The target is a CARD domain-containing protein from Neogobius melanostomus, possibly a single domain of it.

Target sequence: MKPKDIIRRNKTSLLEILSADHMLILNKVQEHGIITDREYNNLKCINNKNVEGHLGELLDKLMNKGDETCQDFINLLKTDAMTKETFPNLKSIQWTVGNSGTVSVQKKSNKSSIRVNLLLEKHVTTDRPD

Starting nanobody (VHH), numbered sequentially along the chain: QVQLQESGGGSVQAGGSLRLSCVASGSISSINKMDWYRQAPGKQRELVAGIFRNGRTNYGDFVKGRFTISRDNAKNTVYLQMDSLKPEDTAVYYCAALRSRSVSDPTLYWGHGTQVTVSS

Structure prediction before any mutation:
Amino acid sequence: MKPKDIIRRNKTSLLEILSADHMLILNKVQEHGIITDREYNNLKCINNKNVEGHLGELLDKLMNKGDETCQDFINLLKTDAMTKETFPNLKSIQWTVGNSGTVSVQKKSNKSSIRVNLLLEKHVTTDRPD
Amino acid sequence: QVQLQESGGGSVQAGGSLRLSCVASGSISSINKMDWYRQAPGKQRELVAGIFRNGRTNYGDFVKGRFTISRDNAKNTVYLQMDSLKPEDTAVYYCAALRSRSVSDPTLYWGHGTQVTVSS
């Protein structure tokens, strides 16, 4: 399944999860070069939409930019420390394709796993030589 | 597994220049993006510059055209040319590589860091 199709399939879940801090995710996609400064400013200035409307426009923009952009977005969500801390429910998203992968999204609870991961991950501010 | 080794850090006067290098080794064929981050004492690590597999680049706002990221694929090396250095650029600079074997399984690898010190 292509990255764009994965985002489209999970659009409702992503909207729900990312609503916790939509400006953080908008800033992150700009910072990492996933969208341009012009695109960021256009998305930031949507005056007559609620949080889900802003996120919906972002996700539509990413999908319209193509599979490479969608992959960059998925990579950000799965590897950025601040993003993972802010949106712990991203662990419930099934990114893989296939029968067990599709069914597993509905069964995976992220509550206890997320707490353990947060306790163990201290990279962001103090990571010195490995 | 990807290993990253930074070099080129050191001390320089304000207004000076340094060039950082990061050599990647190991399973490097699936690296999608290489980044430079920096971390000053007491601050969070922040993105300085990135270069995608297709050559597209991005920079943190504080760079303001002073730094340039580039790549030599033959040497598996990414460079950060830092010009017009300021005391506030003093930090440990880290190389990072984003490796993705599949849509769902990206991994971010880090180097050990190299110190950059800019004296006023």
């Amino acid at each position: 399944m292509k990255p764009k199709d994965i985002i489209r399939r999970n659009k409702t879940s992503l909207l729900e999860i990312l609503s916790a801090d939509h400006m953080l995710i908008l800033n992150k996609v700009q910072e990492h070069g996933i969208i341009t400064d012009r695109e960021y400013n256009n998305l930031k200035c949507i005056n007559n939409k609620n949080v889900e409307g802003h996120l919906g426009e972002l996700l539509d923009k990413l999908m319209n930019k193509g599979d490479e952009t969608c992959q960059d977005f998925i990579n950000l969500l799965k590897t950025d420390a601040m993003t993972k801390e802010t949106f712990p429910n991203l662990k419930s998203i099934q990114w893989t394709v296939g029968n067990s992968g599709t069914v597993s999204v509905q069964k995976k609870s992220n509550k206890s796993s997320i707490r353990v991961n947060l306790l163990l991950e201290k990279h962001v501010t103090t990571d010195r030589p490995d | 597994q990807v290993q990253l080794q930074e070099s080129g850090g050191g001390s320089v006067q304000a207004g000076g220049s340094l060039r950082l290098s990061c050599v990647a080794s190991g399973s490097i064929s699936s690296i999608n993006k290489m980044d430079w981050y920096r971390q000053a004492p007491g601050k969070q690590r922040e993105l300085v510059a990135g270069i995608f597999r297709n050559g597209r680049t991005n920079y943190g706002d504080f760079v303001k055209g002073r730094f340039t990221i580039s790549r030599d694929n033959a040497k598996n090396t990414v460079y950060l040319q830092m010009d017009s250095l300021k005391p506030e650029d003093t930090a440990v600079y880290y190389c990072a590589a984003l490796r993705s074997r599949s849509v769902s399984d990206p991994t971010l690898y880090w180097g050990h860091g190299t110190q950059v010190t800019v004296s006023s």

All structures and binding effects described here are computed, and none has been measured.

## Mutant 1: S104F/D105Y

With S104F/D105Y in CDR3, predicted binding is greatly reduced relative to the starting design, our initial template. There, Ser104 hydrogen bonds through its backbone to target Lys78, and Asp105 only grazes that lysine. The mutant cannot be placed reliably on the target, so its contacts are unknown. Two adjacent aromatic rings may be too bulky for the loop, but neither edit is tested alone. The template stays.

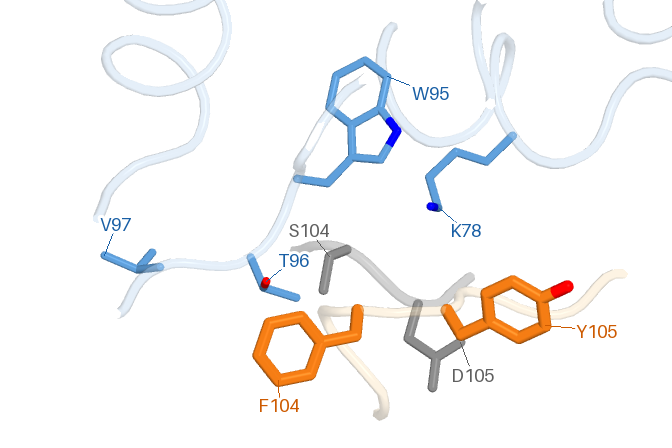
S104F/D105Y laid onto the template's pose near target Lys78, Trp95, Thr96 and Val97, with old side chains gray, new ones orange and target residues blue. The close-ups each come from a single predicted structure, whose polar contacts are dashed; the description keeps to bonds found in a majority of the models.

## Mutant 2: N32D/S104L

N32D/S104L outperforms the template in silico. The pose shifts, and Leu104 keeps the backbone hydrogen bond to target Lys78 while nestling against Ile6, Lys78, Trp95 and Thr96. In CDR1, Asp32 brushes target Asn75 just as Asn32 did.

Leucine offers a nonpolar surface that serine lacks, so covering this largely hydrophobic patch is the likeliest source of the gain, although the edits are not separated. Both enter the template.

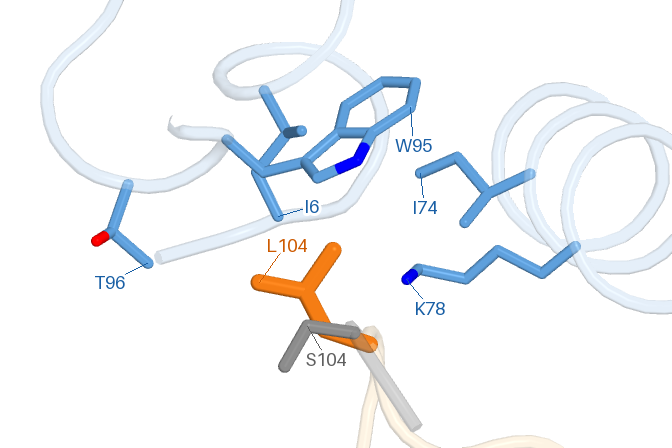
S104L among target Ile6, Ile74, Lys78, Trp95 and Thr96.

## Mutant 3: Y59P/L108I

Y59P/L108I is predicted to be deleterious. In CDR2, Tyr59 has a glancing contact with target Glu31 that Pro59 does not keep. In CDR3, Ile108 rests on target Thr79 as leucine did. The pose shifts, and binder Asp32 gains a hydrogen bond to Asn75.

A new hydrogen bond therefore need not mean a better design. Proline restricts the backbone and has no amide hydrogen, which may disturb its strand, but the isoleucine could also contribute. Neither edit is kept.

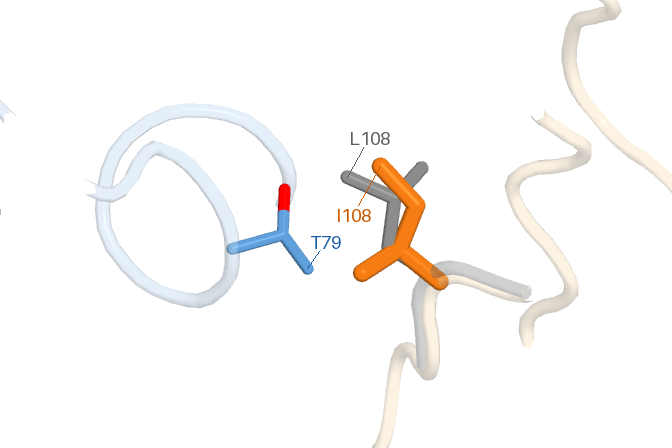
L108I beside target Thr79, with the old binder laid onto the new pose.

## Mutant 4: F52Y/L98K

The F52Y/L98K mutant scores far below the template. Phe52 in CDR2 normally lies against target Asp72, and Leu98 in CDR3 against Asn75 and Thr79. No dependable binding mode emerges for the mutant. Both edits add polarity where nonpolar side chains meet the target, and burying a hydroxyl or a charge without a partner is a plausible cost. Both are dropped.

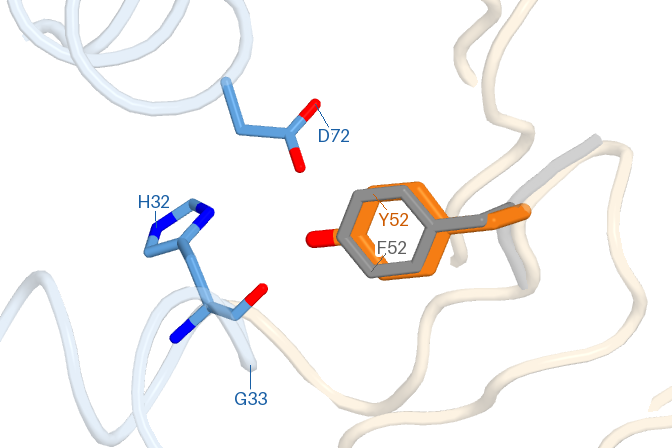
F52Y laid onto the template's pose near target His32, Gly33 and Asp72.

## Mutant 5: D32K/F52L/V103T

Predicted binding falls sharply with D32K/F52L/V103T. In the template, Asp32 is marginal and Phe52 meets target Asp72. Val103 in CDR3 sits against target Pro3 and Ile6, with a backbone hydrogen bond to Gln71.

The mutant's placement is uncertain. Threonine has valine's shape but would bring a hydroxyl to a nonpolar patch, while leucine lacks phenylalanine's flat face. Either might matter, and the template is retained.

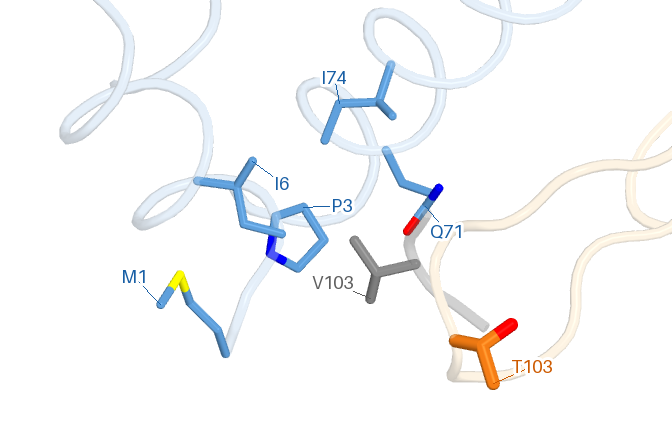
V103T laid onto the template's pose near target Met1, Pro3, Ile6, Gln71 and Ile74.

## Mutant 6: F52L/L104F/P106R

F52L/L104F/P106R underperforms by a wide margin in silico. It alters the ring against target Asp72, the leucine on the Trp95 patch, and Pro106, which lies on Asn75, Lys78 and Thr79. No trustworthy pose is found.

Arginine would loosen the loop and put a positive charge near Lys78. Phe104 also appeared in mutant 1, hinting that the patch suits leucine better than a rigid ring, though neither mutant isolates it. Nothing is carried forward.

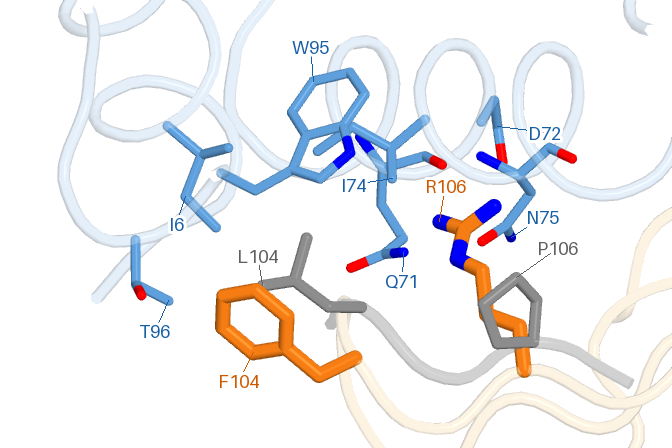
L104F/P106R laid onto the template's pose near target Ile6, Asp72, Asn75, Trp95 and Thr96.

## Mutant 7: D32K/Y59K

D32K/Y59K leaves predicted binding essentially unchanged. The faint contacts of Asp32 with target Asn75 and of Tyr59 with Glu31 disappear, and neither lysine finds a lasting partner. Binder Ser100 also loses its hydrogen bond to Asn75.

These interactions appear to contribute little. Tolerance of Lys32 here also suggests that mutant 5 suffered mainly from its other edits. The template stays as it is.

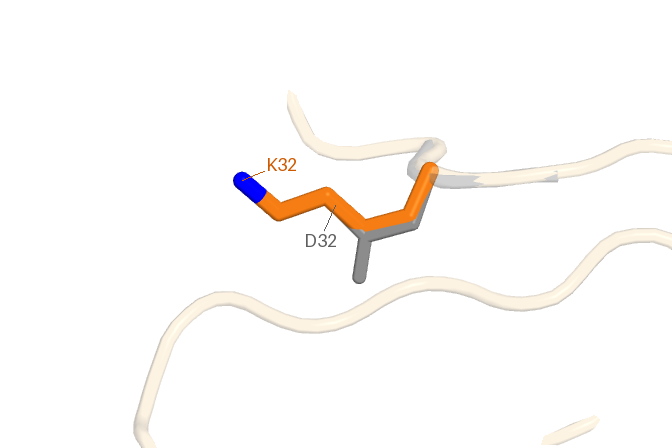
D32K with the old binder laid onto the new pose and no target residue close enough to draw.

## Mutant 8: R56M/V103L

R56M/V103L is predicted to be strongly deleterious. Arg56 in CDR2 forms a salt bridge with target Asp72 and a hydrogen bond to the backbone of Gly33, and methionine's side chain can do neither. Leu103 would change the shape presented to Pro3 and Ile6.

Losing the arginine is an attractive explanation, but without a reliable model of the complex the two effects cannot be told apart. Both edits are discarded.

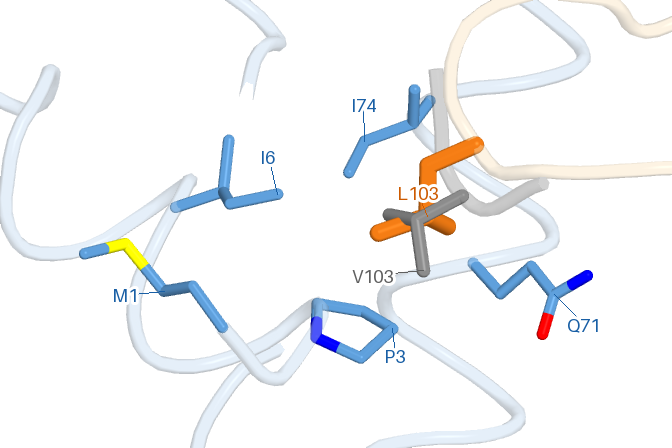
V103L near target Met1, Pro3, Ile6, Gln71 and Ile74.

## Mutant 9: N54D/S100V

With N54D/S100V, predicted binding is improved. In CDR2, Asn54 only skims target Glu68, and Asp54 now puts a like charge near it. In CDR3, Ser100 gives up its hydrogen bond to Asn75 for a valine in light contact with Gln71 and Asn75.

The contacts do not explain the gain, since both changes look unfavorable on paper. Valine may help shape the loop, but that is conjecture. Both edits join the template.

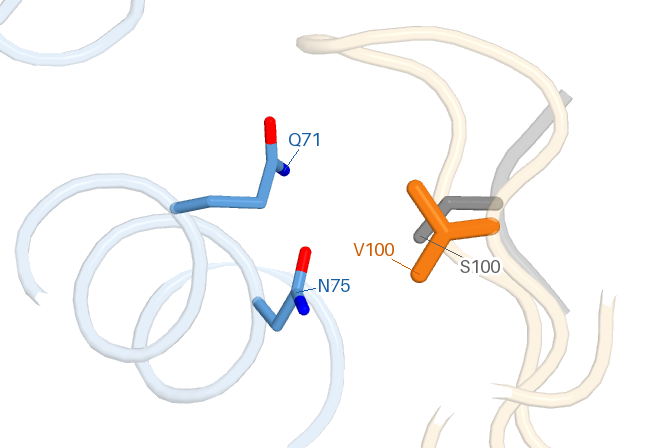
S100V beside target Gln71 and Asn75.

## Mutant 10: R101L/V103I

R101L/V103I scores about level with the template. Neither Arg101 nor Leu101 engages the target steadily. Ile103 preserves valine's contacts with target Pro3 and Ile6 and its backbone hydrogen bond to Gln71, and adds packing against Lys2 and Gln71. Binder Arg56 gains a salt bridge with Glu68.

Isoleucine is nonpolar and β-branched like valine, which probably lets it fit. The extra contacts bring no net predicted benefit, and the edits are not adopted.

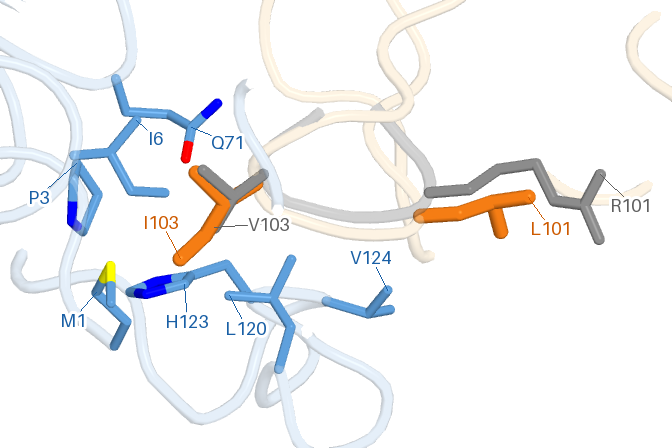
V103I/R101L with target Met1, Pro3, Ile6, Gln71, Leu120, His123 and Val124.

## Mutant 11: T57I/V103I

The T57I/V103I pair greatly reduces predicted binding. Thr57 in CDR2 has no persistent target contact, while Val103 occupies the Pro3 and Ile6 patch. The mutant has no well-defined pose.

Since Ile103 was tolerated in mutant 10, suspicion falls on Ile57 or on the combination in this background. The old contacts offer no explanation, and the template is kept.

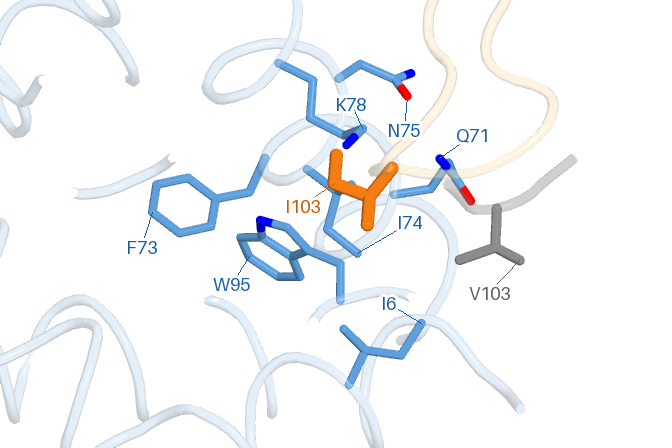
V103I laid onto the template's pose near target Ile6, Gln71, Ile74, Asn75 and Trp95.

## Mutant 12: N58G/V103I

N58G/V103I likewise scores well below the template. Asn58 in CDR2 hydrogen bonds to the backbone of target Glu31 and lies against His32 and Gly33. Glycine removes that side chain and makes the backbone more flexible.

This may be costly in the present background, but the complex is too uncertain to show it, and Ile103 accompanies the change. Neither edit is retained.

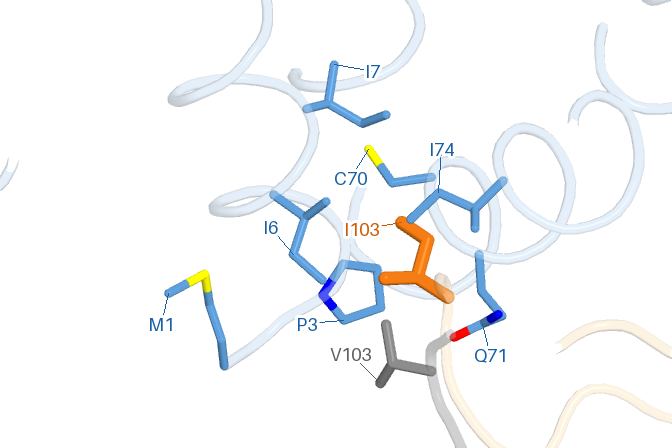
V103I laid onto the template's pose near target Pro3, Ile6, Ile7, Gln71 and Ile74.

## Mutant 13: R56Y/Y59F/P106G

For R56Y/Y59F/P106G, the loss in predicted binding is large, and no convincing pose results. Tyr56 cannot reproduce arginine's salt bridge with target Asp72. Gly106 removes the rigid ring that meets Asn75, Lys78 and Thr79.

Phe59 is the least likely cause, as tyrosine there only grazes Glu31 and lysine was tolerated. The template stands.

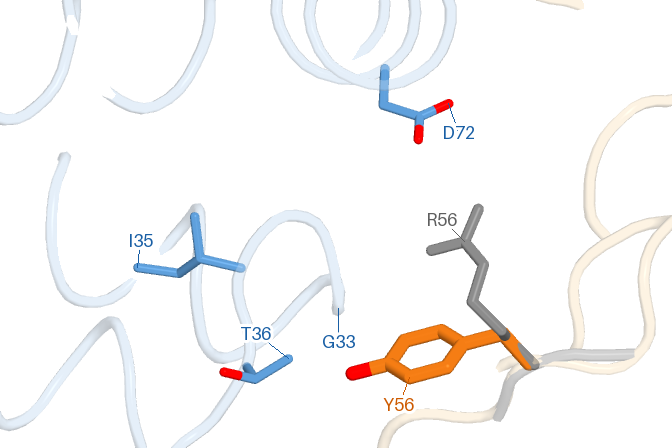
R56Y laid onto the template's pose near target Gly33, Ile35, Thr36 and Asp72.

## Mutant 14: F52R/R56K/V103I

F52R/R56K/V103I heavily underperforms the template in silico. The pose moves, and none of the new residues holds a stable target contact. Gone are the contact of Phe52 with target Gly33, the bonds from Arg56 to Gly33 and Asp72, and the hold of position 103 on Pro3, Ile6 and Gln71. Binder Lys33 and framework Leu47 also lose target His32 and Glu31, respectively.

Keeping a positive charge at position 56 is not enough in this combination, perhaps because the neighboring ring is lost too. The edits are set aside.

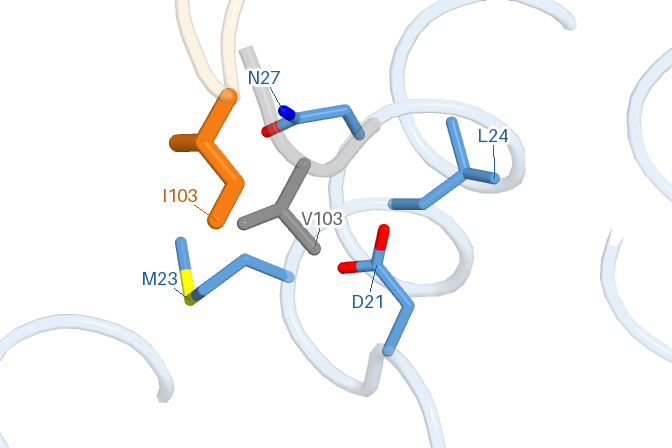
V103I near target Asp21, Met23, Leu24 and Asn27, with the old binder laid onto the new pose.

## Mutant 15: T57I/N58G

Combining T57I/N58G is predicted to be highly deleterious. Thr57 has no steady contact to lose, but Gly58 lacks the side chain that meets target Glu31, His32 and Gly33. The mutant cannot be positioned with confidence.

These CDR2 edits thus fare poorly here even with Val103 intact, possibly by changing the local backbone. The template is unchanged.

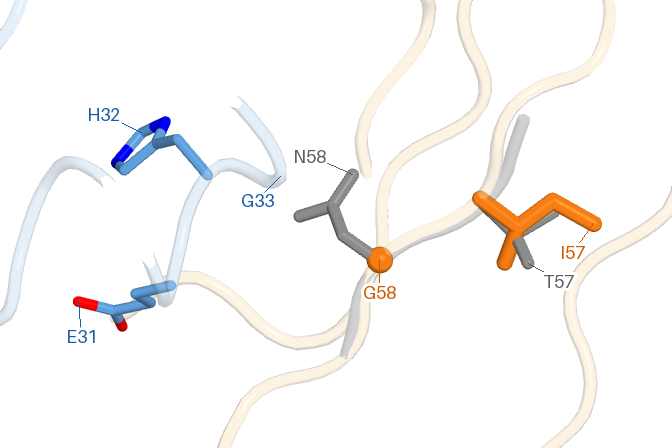
N58G/T57I laid onto the template's pose near target Glu31, His32 and Gly33.

## Mutant 16: T57I/N58G/R99L

T57I/N58G/R99L scores above the template. Ile57 now brushes target Gly33, and Gly58 trades asparagine's hydrogen bond and packing for light contact with Gln30 through Gly33. Binder Lys33 gains a hydrogen bond to target His32, and framework Gln44 gains one to Glu85. Arg56 loses its bond to Gly33 but adds a salt bridge with Glu68.

Only R99L in CDR3 distinguishes this from mutant 15, so it makes the difference in this background. Yet neither Arg99 nor Leu99 contacts the target steadily, suggesting an indirect effect, perhaps on loop conformation. All three edits are carried forward.

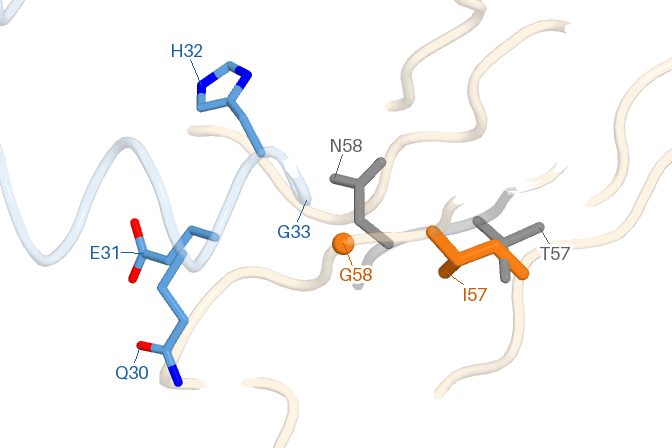
N58G/T57I beside target Gln30, Glu31, His32 and Gly33.

## The final design

Mutant 16 is the best design overall. It carries N32D/N54D/T57I/N58G/R99L/S100V/S104L, has a confidently modelled interface, and is predicted to bind far better than the starting nanobody.

Final sequence: QVQLQESGGGSVQAGGSLRLSCVASGSISSIDKMDWYRQAPGKQRELVAGIFRDGRIGYGDFVKGRFTISRDNAKNTVYLQMDSLKPEDTAVYYCAALLVRSVLDPTLYWGHGTQVTVSS

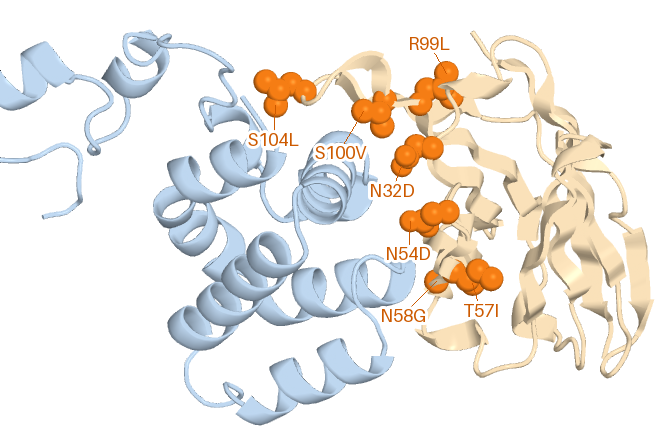
The final complex, with the target pale blue, the binder pale orange and side chains that differ from the start as orange spheres.

## What the predictions favor

In CDR3, the predictions favor aliphatic side chains on the target's nonpolar patches: valine or isoleucine at position 103 against Pro3 and Ile6, and leucine at 104 against Trp95 and Thr96. Binder Leu98, Pro106 and Leu108 together cover the helical surface at target Asn75, Lys78 and Thr79.

In CDR2, they favor Phe52 against target Gly33 and Asp72, and Arg56 bridging the acidic Glu68 and Asp72. Binder Lys33, Leu47 and the backbones of Tyr59 and Asp61 hold target Glu31 and His32, while Gln44 reaches Glu85. The side chains at binder positions 32, 59 and 101 appear more tolerant, and Asp32 and Asp54 persist despite nearby like charges.

The predictions argue against replacing Phe52, Arg56 or Pro106, and against Lys98, Thr103, Leu103, Phe104 or Pro59, although each was tried only alongside other edits. Ile57 and Gly58 are favored only together with Leu99, so edits should be judged in combination, including those at residues that make no steady contact with the target.